Mutating a minibinder against an LRAT domain-containing protein

The binder covered a surface of an Acetobacteraceae LRAT domain-containing protein made of glycine-rich strands, neighbouring loops with hydrophobic side chains, and several charged residues. The starting design, 74 residues long, met this surface with its N-terminal loop and two helices.

Target sequence: MAGQVGQSLKIALGEDKVAYVVRYKPSHTKAPPDEGHSDCLLQTGAPVGYFGTGAVGDGVVFTYSRFLSNRPQYVNYDDAKSKSCVSTILVSSCGKTAAKAFRDAWIAMRAKTDGFTIVGNNCSTHASRACRAAGLIRADGIDGLDTPDNLYKQIVKDSVFPWESLSGYLVIVPDATRSSTSDEMMKDFGAYMELTTSPVSGGAGKAGGSSSY

Starting binder sequence: FFLDIDLNDEEKKEITKKFAKRDKKHVKKLAPNLSDEEKEKLSEKLVDIYRSFADDLGMDDKEIEKLVKLLLKN

The predicted pose of the binder on its target:
Amino acid sequence: MAGQVGQSLKIALGEDKVAYVVRYKPSHTKAPPDEGHSDCLLQTGAPVGYFGTGAVGDGVVFTYSRFLSNRPQYVNYDDAKSKSCVSTILVSSCGKTAAKAFRDAWIAMRAKTDGFTIVGNNCSTHASRACRAAGLIRADGIDGLDTPDNLYKQIVKDSVFPWESLSGYLVIVPDATRSSTSDEMMKDFGAYMELTTSPVSGGAGKAGGSSSY
Amino acid sequence: FFLDIDLNDEEKKEITKKFAKRDKKHVKKLAPNLSDEEKEKLSEKLVDIYRSFADDLGMDDKEIEKLVKLLLKN
Repeated sequence: MAGQVGQSLKIALGEDKVAYVVRYKPSHTKAPPDEGHSDCLLQTGAPVGYFGTGAVGDGVVFTYSRFLSNRPQYVNYDDAKSKSCVSTILVSSCGKTAAKAFRDAWIAMRAKTDGFTIVGNNCSTHASRACRAAGLIRADGIDGLDTPDNLYKQIVKDSVFPWESLSGYLVIVPDATRSSTSDEMMKDFGAYMELTTSPVSGGAGKAGGSSSY
Repeated sequence: FFLDIDLNDEEKKEITKKFAKRDKKHVKKLAPNLSDEEKEKLSEKLVDIYRSFADDLGMDDKEIEKLVKLLLKN
């Protein structure tokens, strides 16, 4: 029963898991649908992503409140449905050490004020740097050439960790019963999805083994 | 999308030109002294990058291909 189209699931995250997310805009003339953005979920379910802001291409790392106010279709069910914003989430069972490295990379990138560039410093390059820091992809590629789709394919190709891929309407909500901080990267969130495709899994290596470091 | 504001097509093109100037500087840092074969592979990847933002850029495929050639000219 779990994993059927139209079914709503809680996405299993935790200390040993992180996620890469591709956001799709509705396809008007193309198949497959055009990807519009990529971002991540930290082990706590906290959403993080890099966005350009303003006309001169300043960039900033969004956390939950900024997602909700500026891109509600990425975190809210009604907005995702009304805009036909399907997301693909790639959950990696990478272990505690890798999950911490992933978050540490996003914390470091949040501290930067570098301007958005289409090549070199965009949403996908930030997600890619976090993925490289966690070992989700190999470190030997050319930094700065990532797109949402090619990074997804790279993780699937390179993964030494078990992964699951789900597509649908992604919903992220605060989990106030578990949060002890005001820093949204450190807060706990629940992640849920109404599926539009059947889940897929794969990956090499030991499930959860890296979390024992 | 890469921007968090609504822009019309003309505004998107102007912002794209400003980004293209910054992108060329970055491309030069990535791949100084590439062979012709290496430049072709990079060209394909750069086209894919700009296509992923095509609606936001206000550019068609021909404009994207022209831009990528200019980015790699040096």

All structures and binding effects described here were computed, and none was measured. Each trial was made from, and compared with, the best design so far, called the reference.

Trial 1. I5->K changed a binder loop residue that lay against target G54. Versus the reference, the variant was predicted to bind tighter. K5 kept that contact, and its backbone formed a hydrogen bond to target R71, while binder R22 gained one to the backbone of target G57. The benefit may have come from how the loop settled rather than from the new charge. The mutation was kept.

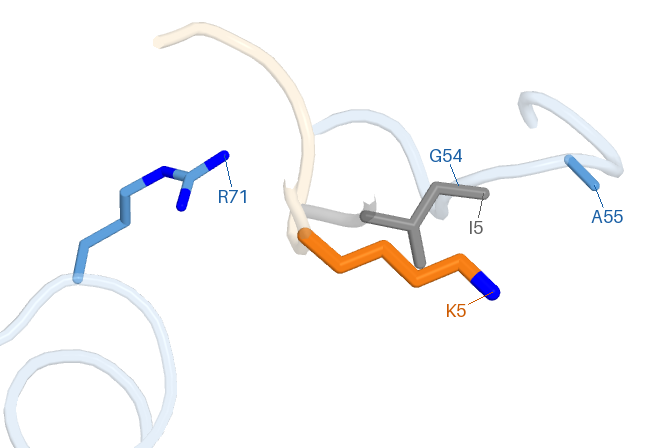
I5->K near target G54, A55 and R71, with the old side chain gray, the new one orange and target residues blue. Here and below, any dashes link polar atoms that lie close in one sampled model; the text goes by what most predictions agree on, which may be fewer bonds.

Trial 2. L3->F replaced a loop leucine that touched target G52 and hydrogen-bonded through its backbone to target R71. Within the binder, this change increased the predicted affinity. F3 retained both interactions and also reached target G54 and F116, while binder F2 moved from target F116 to G36, H37 and C123. The flat ring probably covered the exposed glycine backbone better than leucine had. F3 was carried forward.

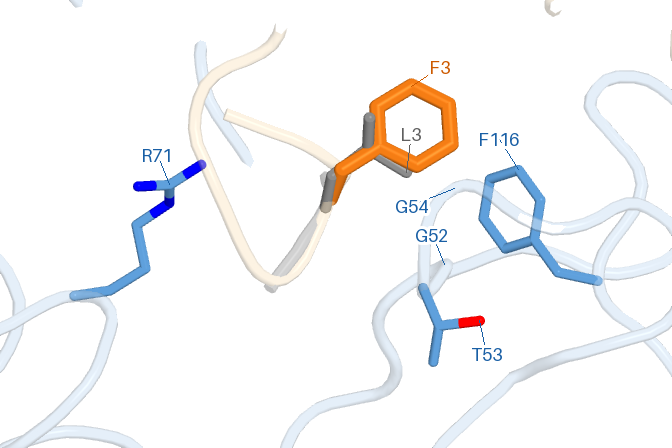
L3->F beside target G52, G54, R71 and F116.

Trial 3. F1->M in the loop came with I15->L, K18->L and H26->Y in the first helix. F1 had touched target K25 and R71 and hydrogen-bonded to G36 and Y74. I15 had met target G54, K18 had met V56, and H26 had grazed V119. The predicted verdict was improved binding. M1 kept all but the K25 contact, L15 stayed on G54, and L18 only brushed the target. Y26 lay against target V119, G120 and G144 and hydrogen-bonded to the D143 backbone. Tyrosine's longer reach was a plausible contributor, but no mutation was isolated. All four were kept.

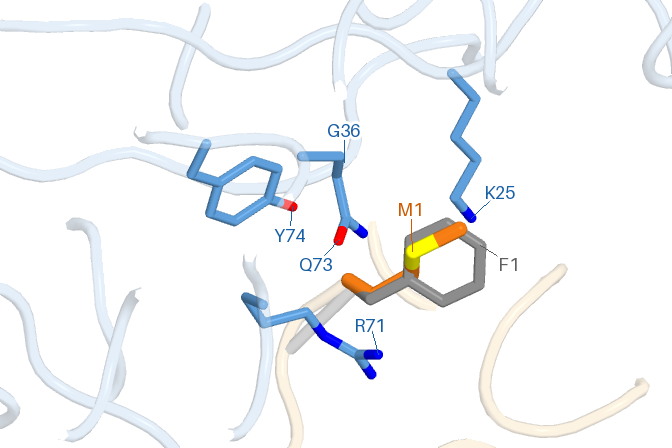
F1->M among target K25, G36, R71 and Y74.

Trial 4. F3->L and F53->H replaced two phenylalanines, the loop one resting on target G52 and F116, the second-helix one on target F116, I118 and N122. With both present, the binder's hold was predicted to loosen greatly. L3 lost F116, H53 lost N122, and binder F2 left target G36, H37 and C123. Undoing trial 2 probably accounted for some of the loss, and the more polar histidine may have added to it. Neither was kept.

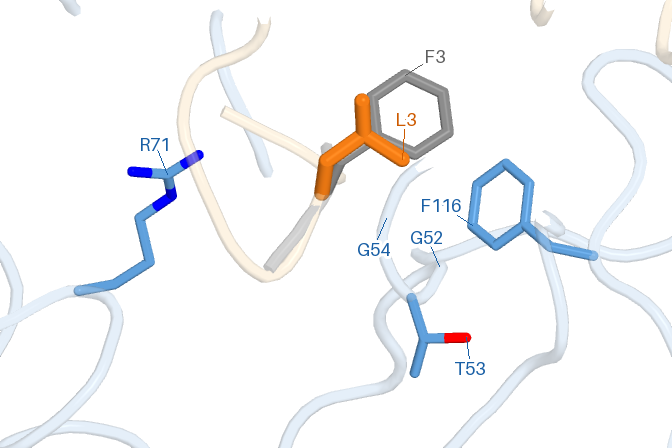
F3->L beside target G52, G54, R71 and F116.

Trial 5. I49->W and F53->D altered the second helix, where I49 had contacted target I118, V119, L145 and T147, and F53 had contacted target F116, I118 and N122. Against the reference, the variant was predicted to bind far more weakly. It could not be placed reliably on the target, so its contacts were unknown. Crowding by tryptophan or a carboxylate against hydrophobic residues could each have been responsible. The reference stood.

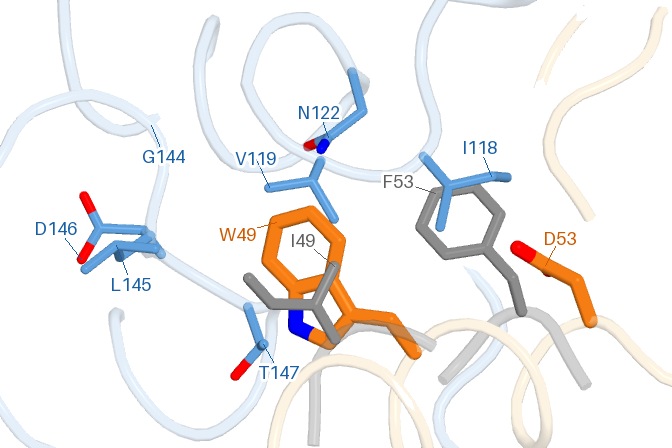
I49->W and F53->D with target I118, V119, N122, L145 and T147.

Trial 6. F3->Y, L46->D, R51->I and D56->N were made together. F3 had rested on target G52 and F116, L46 had touched target V119, R51 had no lasting contact, and D56 had formed a salt bridge with target K25. These changes sharply decreased the computed affinity. No dependable binding geometry emerged. A charge facing valine and the loss of an ion pair were both plausible costs, though they could not be separated. All four were dropped.

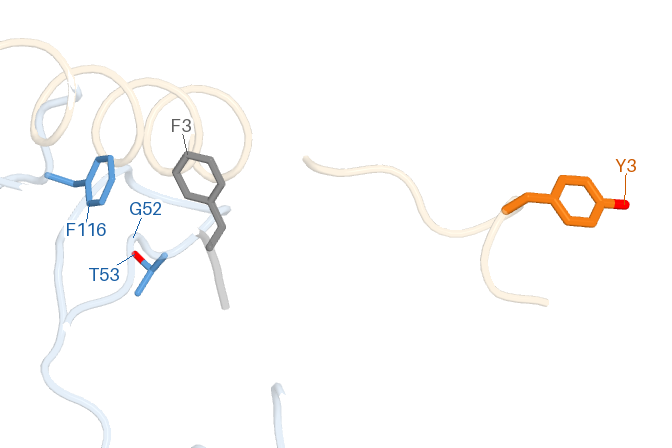
F3->Y near target G52, T53 and F116, with the variant overlaid on the reference's pose.

Trial 7. D6->F replaced a loop aspartate that formed a salt bridge with target R71. The modelled verdict was greatly reduced binding. F6 found no steady partner, and the backbone hydrogen bonds from binder M1 to target Y74 and from binder K5 to target R71 disappeared. The charge pair therefore seemed to help hold the surrounding loop in place. D6 was retained.

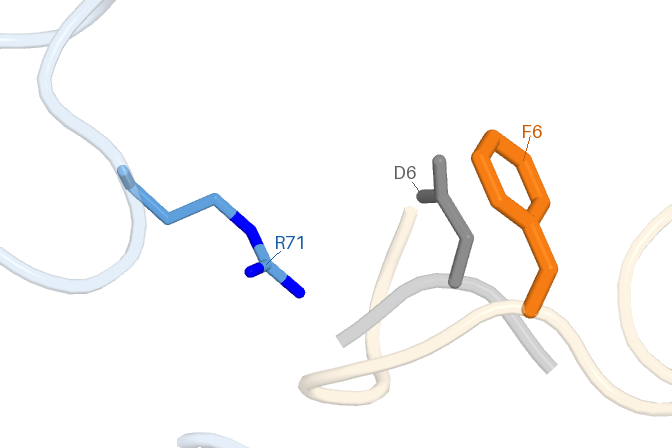
D6->F next to target R71.

Trial 8. F19->W, Y26->M, F53->M and D56->W spanned both helices. On the target, F19 had touched G57, F116 and I118; Y26 had engaged V119, G120, D143 and G144; F53 had met F116, I118 and N122; and D56 had paired with K25. With these present, the binder's hold was expected to loosen. W19 gained a hydrogen bond to the F116 backbone but left G57, M26 lost D143 and G144, M53 lost N122, and W56 made no stable contact. The scattered losses apparently outweighed the gains, and the set was discarded.

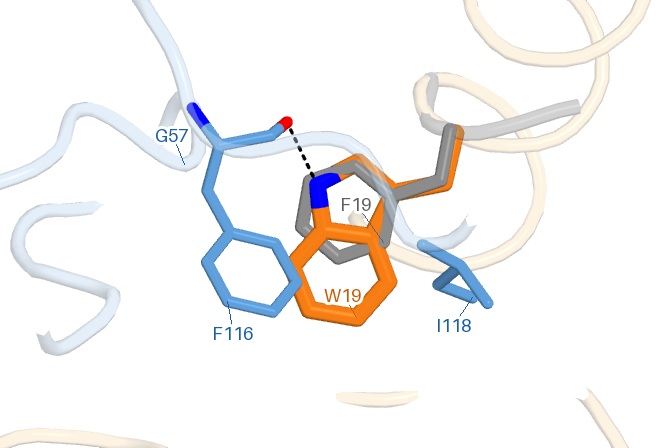
F19->W beside target G57, F116 and I118.

Trial 9. F3->Y and L15->Q added polar groups where F3 had touched target G52 and F116, and L15 target G54. Compared with the reference, the variant was predicted to bind more weakly. Y3 hydrogen-bonded to the backbone of target T53, G54 and G57, and Q15 to that of A55. However, Y3 left F116, and binder F2 left target G36, H37 and C123. The new hydrogen bonds may not have repaid the lost packing and the cost of shedding water. Neither mutation was kept.

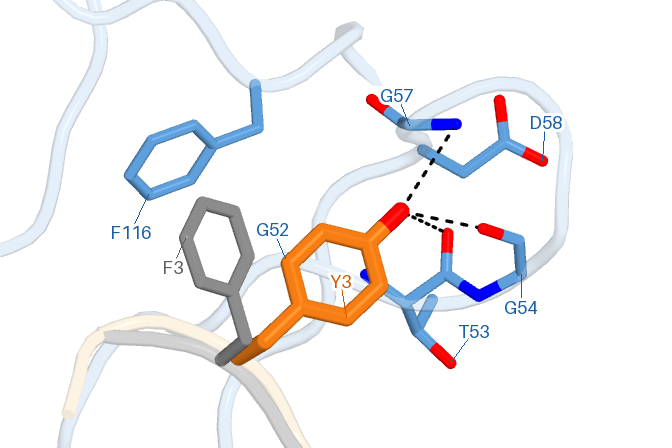
F3->Y among target G52, T53, G54, G57 and F116.

Trial 10. D56->Q neutralized a second-helix residue that paired with target K25. Within the binder, this change decreased the predicted affinity. Q56 lay against target E35 and made no salt bridge. As the only mutation, it suggested that the negative charge mattered here, consistent with the mixed variants carrying asparagine or tryptophan. D56 stayed.

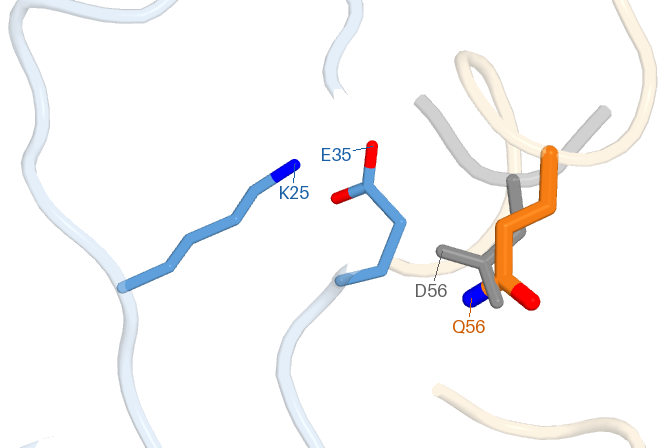
D56->Q near target K25 and E35.

Trial 11. D23->G and S52->M changed one residue in each helix. D23 had hydrogen-bonded to the backbone of target I118 and V119, while S52 had skimmed target E35, T147 and P148. The computed verdict was reduced binding. M52 made fuller contact with T147 and P148, but G23 only grazed target T117. Losing aspartate's hydrogen bonds, perhaps with a more flexible helix, was a likely cause, though neither mutation was tried alone. Both were dropped.

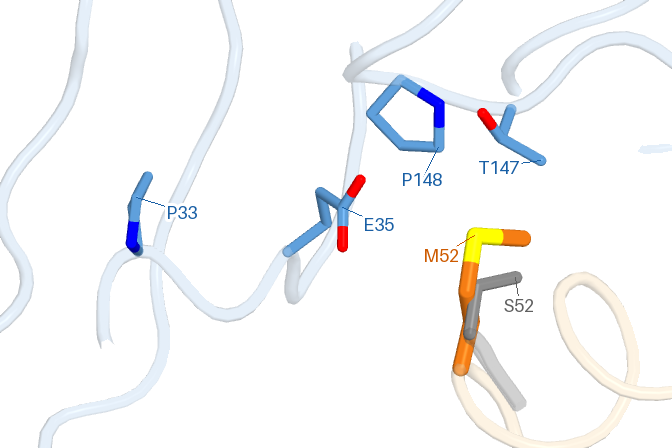
S52->M beside target P33, E35, T147 and P148.

Trial 12. K5->W and L7->S replaced two loop residues that rested on target G54, with the K5 backbone also bonded to target R71. Given both mutations, the binder's hold was predicted to loosen markedly. W5 stayed on G54 without the R71 bond, S7 made no lasting contact, and binder D4 and L15 also lost their links to G54. The pair probably disturbed how the loop sat around that glycine. The reference was unchanged.

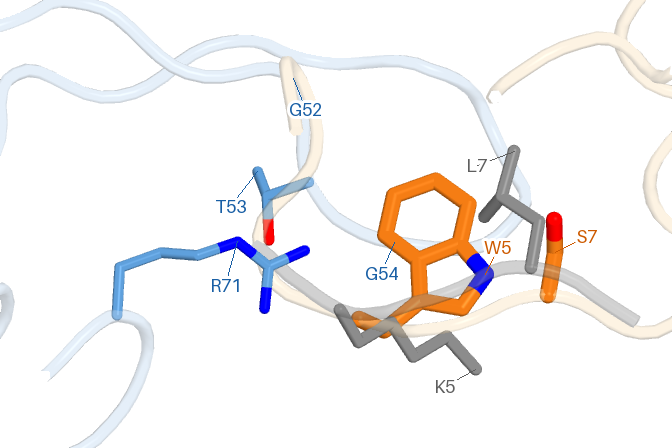
K5->W and L7->S with target G52, T53, G54 and R71.

Trial 13. L57->F enlarged a second-helix residue that touched target I118. The variant and the reference were predicted to bind about equally. F57 met the same isoleucine and reached nothing new, so the ring seemed to fit without adding much. L57 was retained.

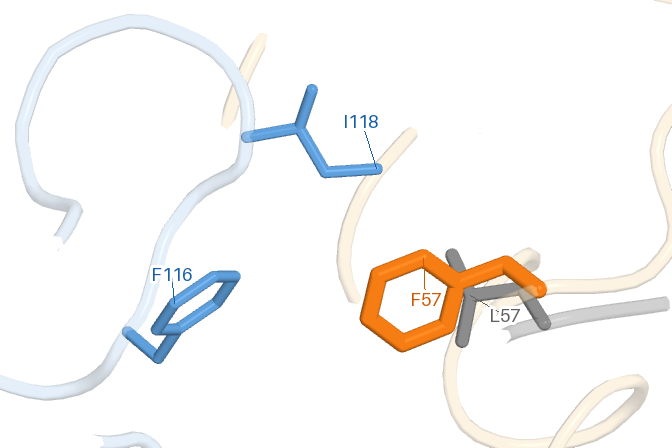
L57->F beside target F116 and I118.

Trial 14. F2->Y was paired with L46->I. F2 had contacted target G36, H37, C123 and P148 and shared a backbone hydrogen bond with G52, while L46 had touched target V119. Together these changes increased the binder's predicted affinity. Y2 kept all but the P148 contact, and I46 remained on V119. The contacts did not explain the gain, and neither mutation could be credited alone. Both were carried forward.

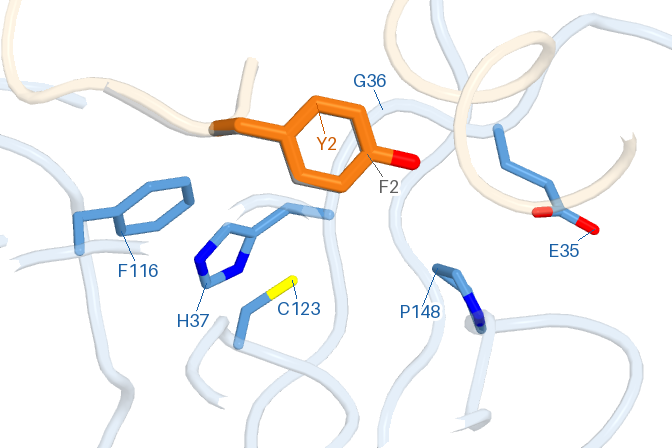
F2->Y among target G36, H37, C123 and P148.

Trial 15. S52->L replaced a second-helix serine that lightly touched target K25 and E35. The predicted verdict was essentially unchanged binding. L52 lay against target E35 and T147, and its backbone hydrogen-bonded to K25. Meanwhile binder I49 lost target T147 and binder F53 lost target N122, so gains and losses may have cancelled. S52 stayed.

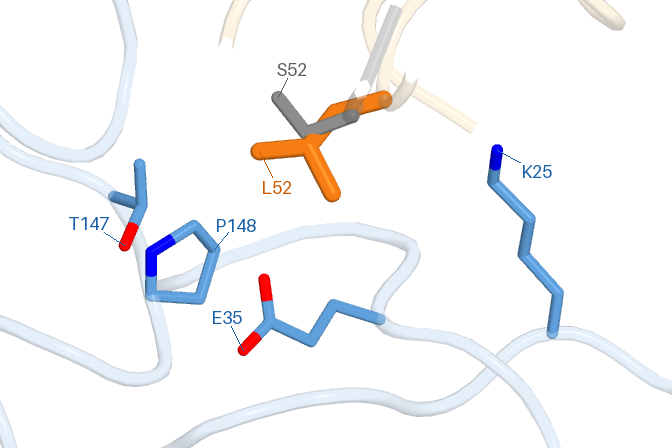
S52->L near target K25, E35, T147 and P148.

Trial 16. K39->I and S52->L were combined in the second helix, where K39 had no steady target partner and S52 brushed target K25 and E35. With both present, the binder's hold was expected to loosen severely. The variant's placement was too uncertain to assign contacts. Since S52->L alone had been neutral, the loss pointed to K39->I or the combination. Isoleucine may have disturbed the binder's own fold, but the contacts gave no explanation. Neither was kept.

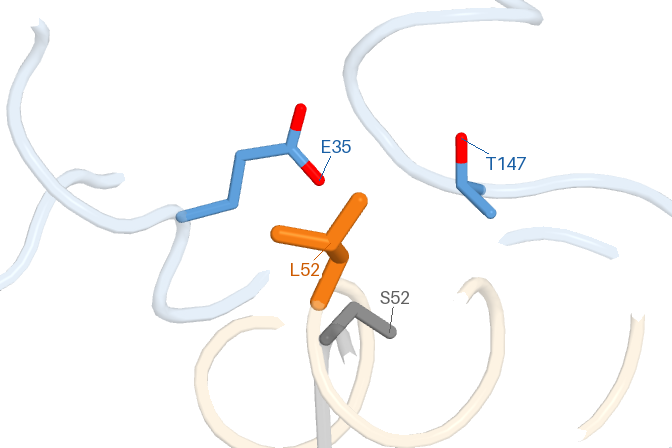
S52->L near target E35 and T147, with the variant overlaid on the reference's pose.

Trial 17. P32->K changed a residue in the loop between the helices that had no regular contact with the target. Set against the reference, the variant was predicted to bind about the same. K32 likewise stayed clear of the target, which probably explained the tolerance. P32 was retained.

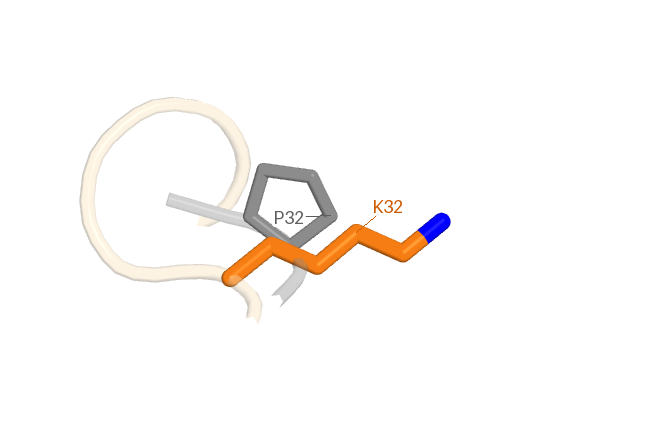
P32->K, with no target residue near enough to be drawn.

The best design came from trial 14 and carried F1->M, F2->Y, L3->F, I5->K, I15->L, K18->L, H26->Y and L46->I. It was predicted to bind far better than the starting design, and its interface was modelled with confidence.

Final binder sequence: MYFDKDLNDEEKKELTKLFAKRDKKYVKKLAPNLSDEEKEKLSEKIVDIYRSFADDLGMDDKEIEKLVKLLLKN

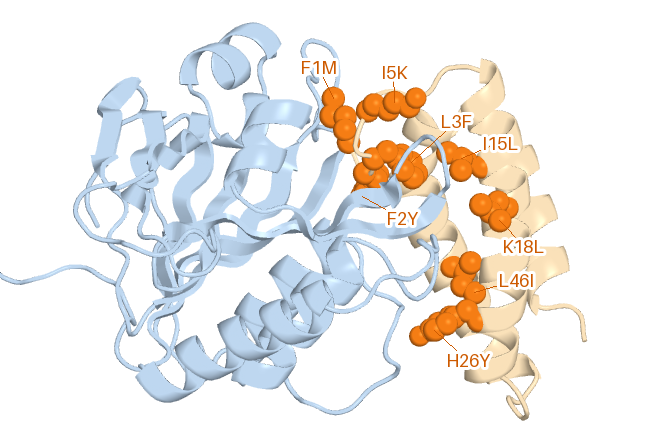
The final complex, with the target pale blue, the binder pale orange and side chains that differ from the start as orange spheres.

The predictions favored a binder loop fastened by backbone hydrogen bonds to target G36, G52 and R71. In that loop they favored an aromatic ring at position 2, phenylalanine at 3 reaching target F116, lysine at 5, and aspartate at 6 paired with target R71. Leucines at binder positions 7 and 15 covered target G54.

Along the helices, the favored design surrounded target F116, I118 and V119 with binder F19, Y26, I46, I49, Y50, F53 and L57, although most evidence for these hydrophobic positions came from combined mutations. Binder R22, D23 and Y26 hydrogen-bonded to the target backbone, and position 56 preferred a negative charge opposite target K25.

The clearest thing to avoid was removing the acidic side chain at binder position 6 or 56. The predictions also disfavored combinations that put aspartate at 46 or 53, otherwise replaced F53, added a hydroxyl at 3, or placed glycine at 23 or isoleucine at 39. Extra bulk alone at 52 or 57 brought no predicted benefit.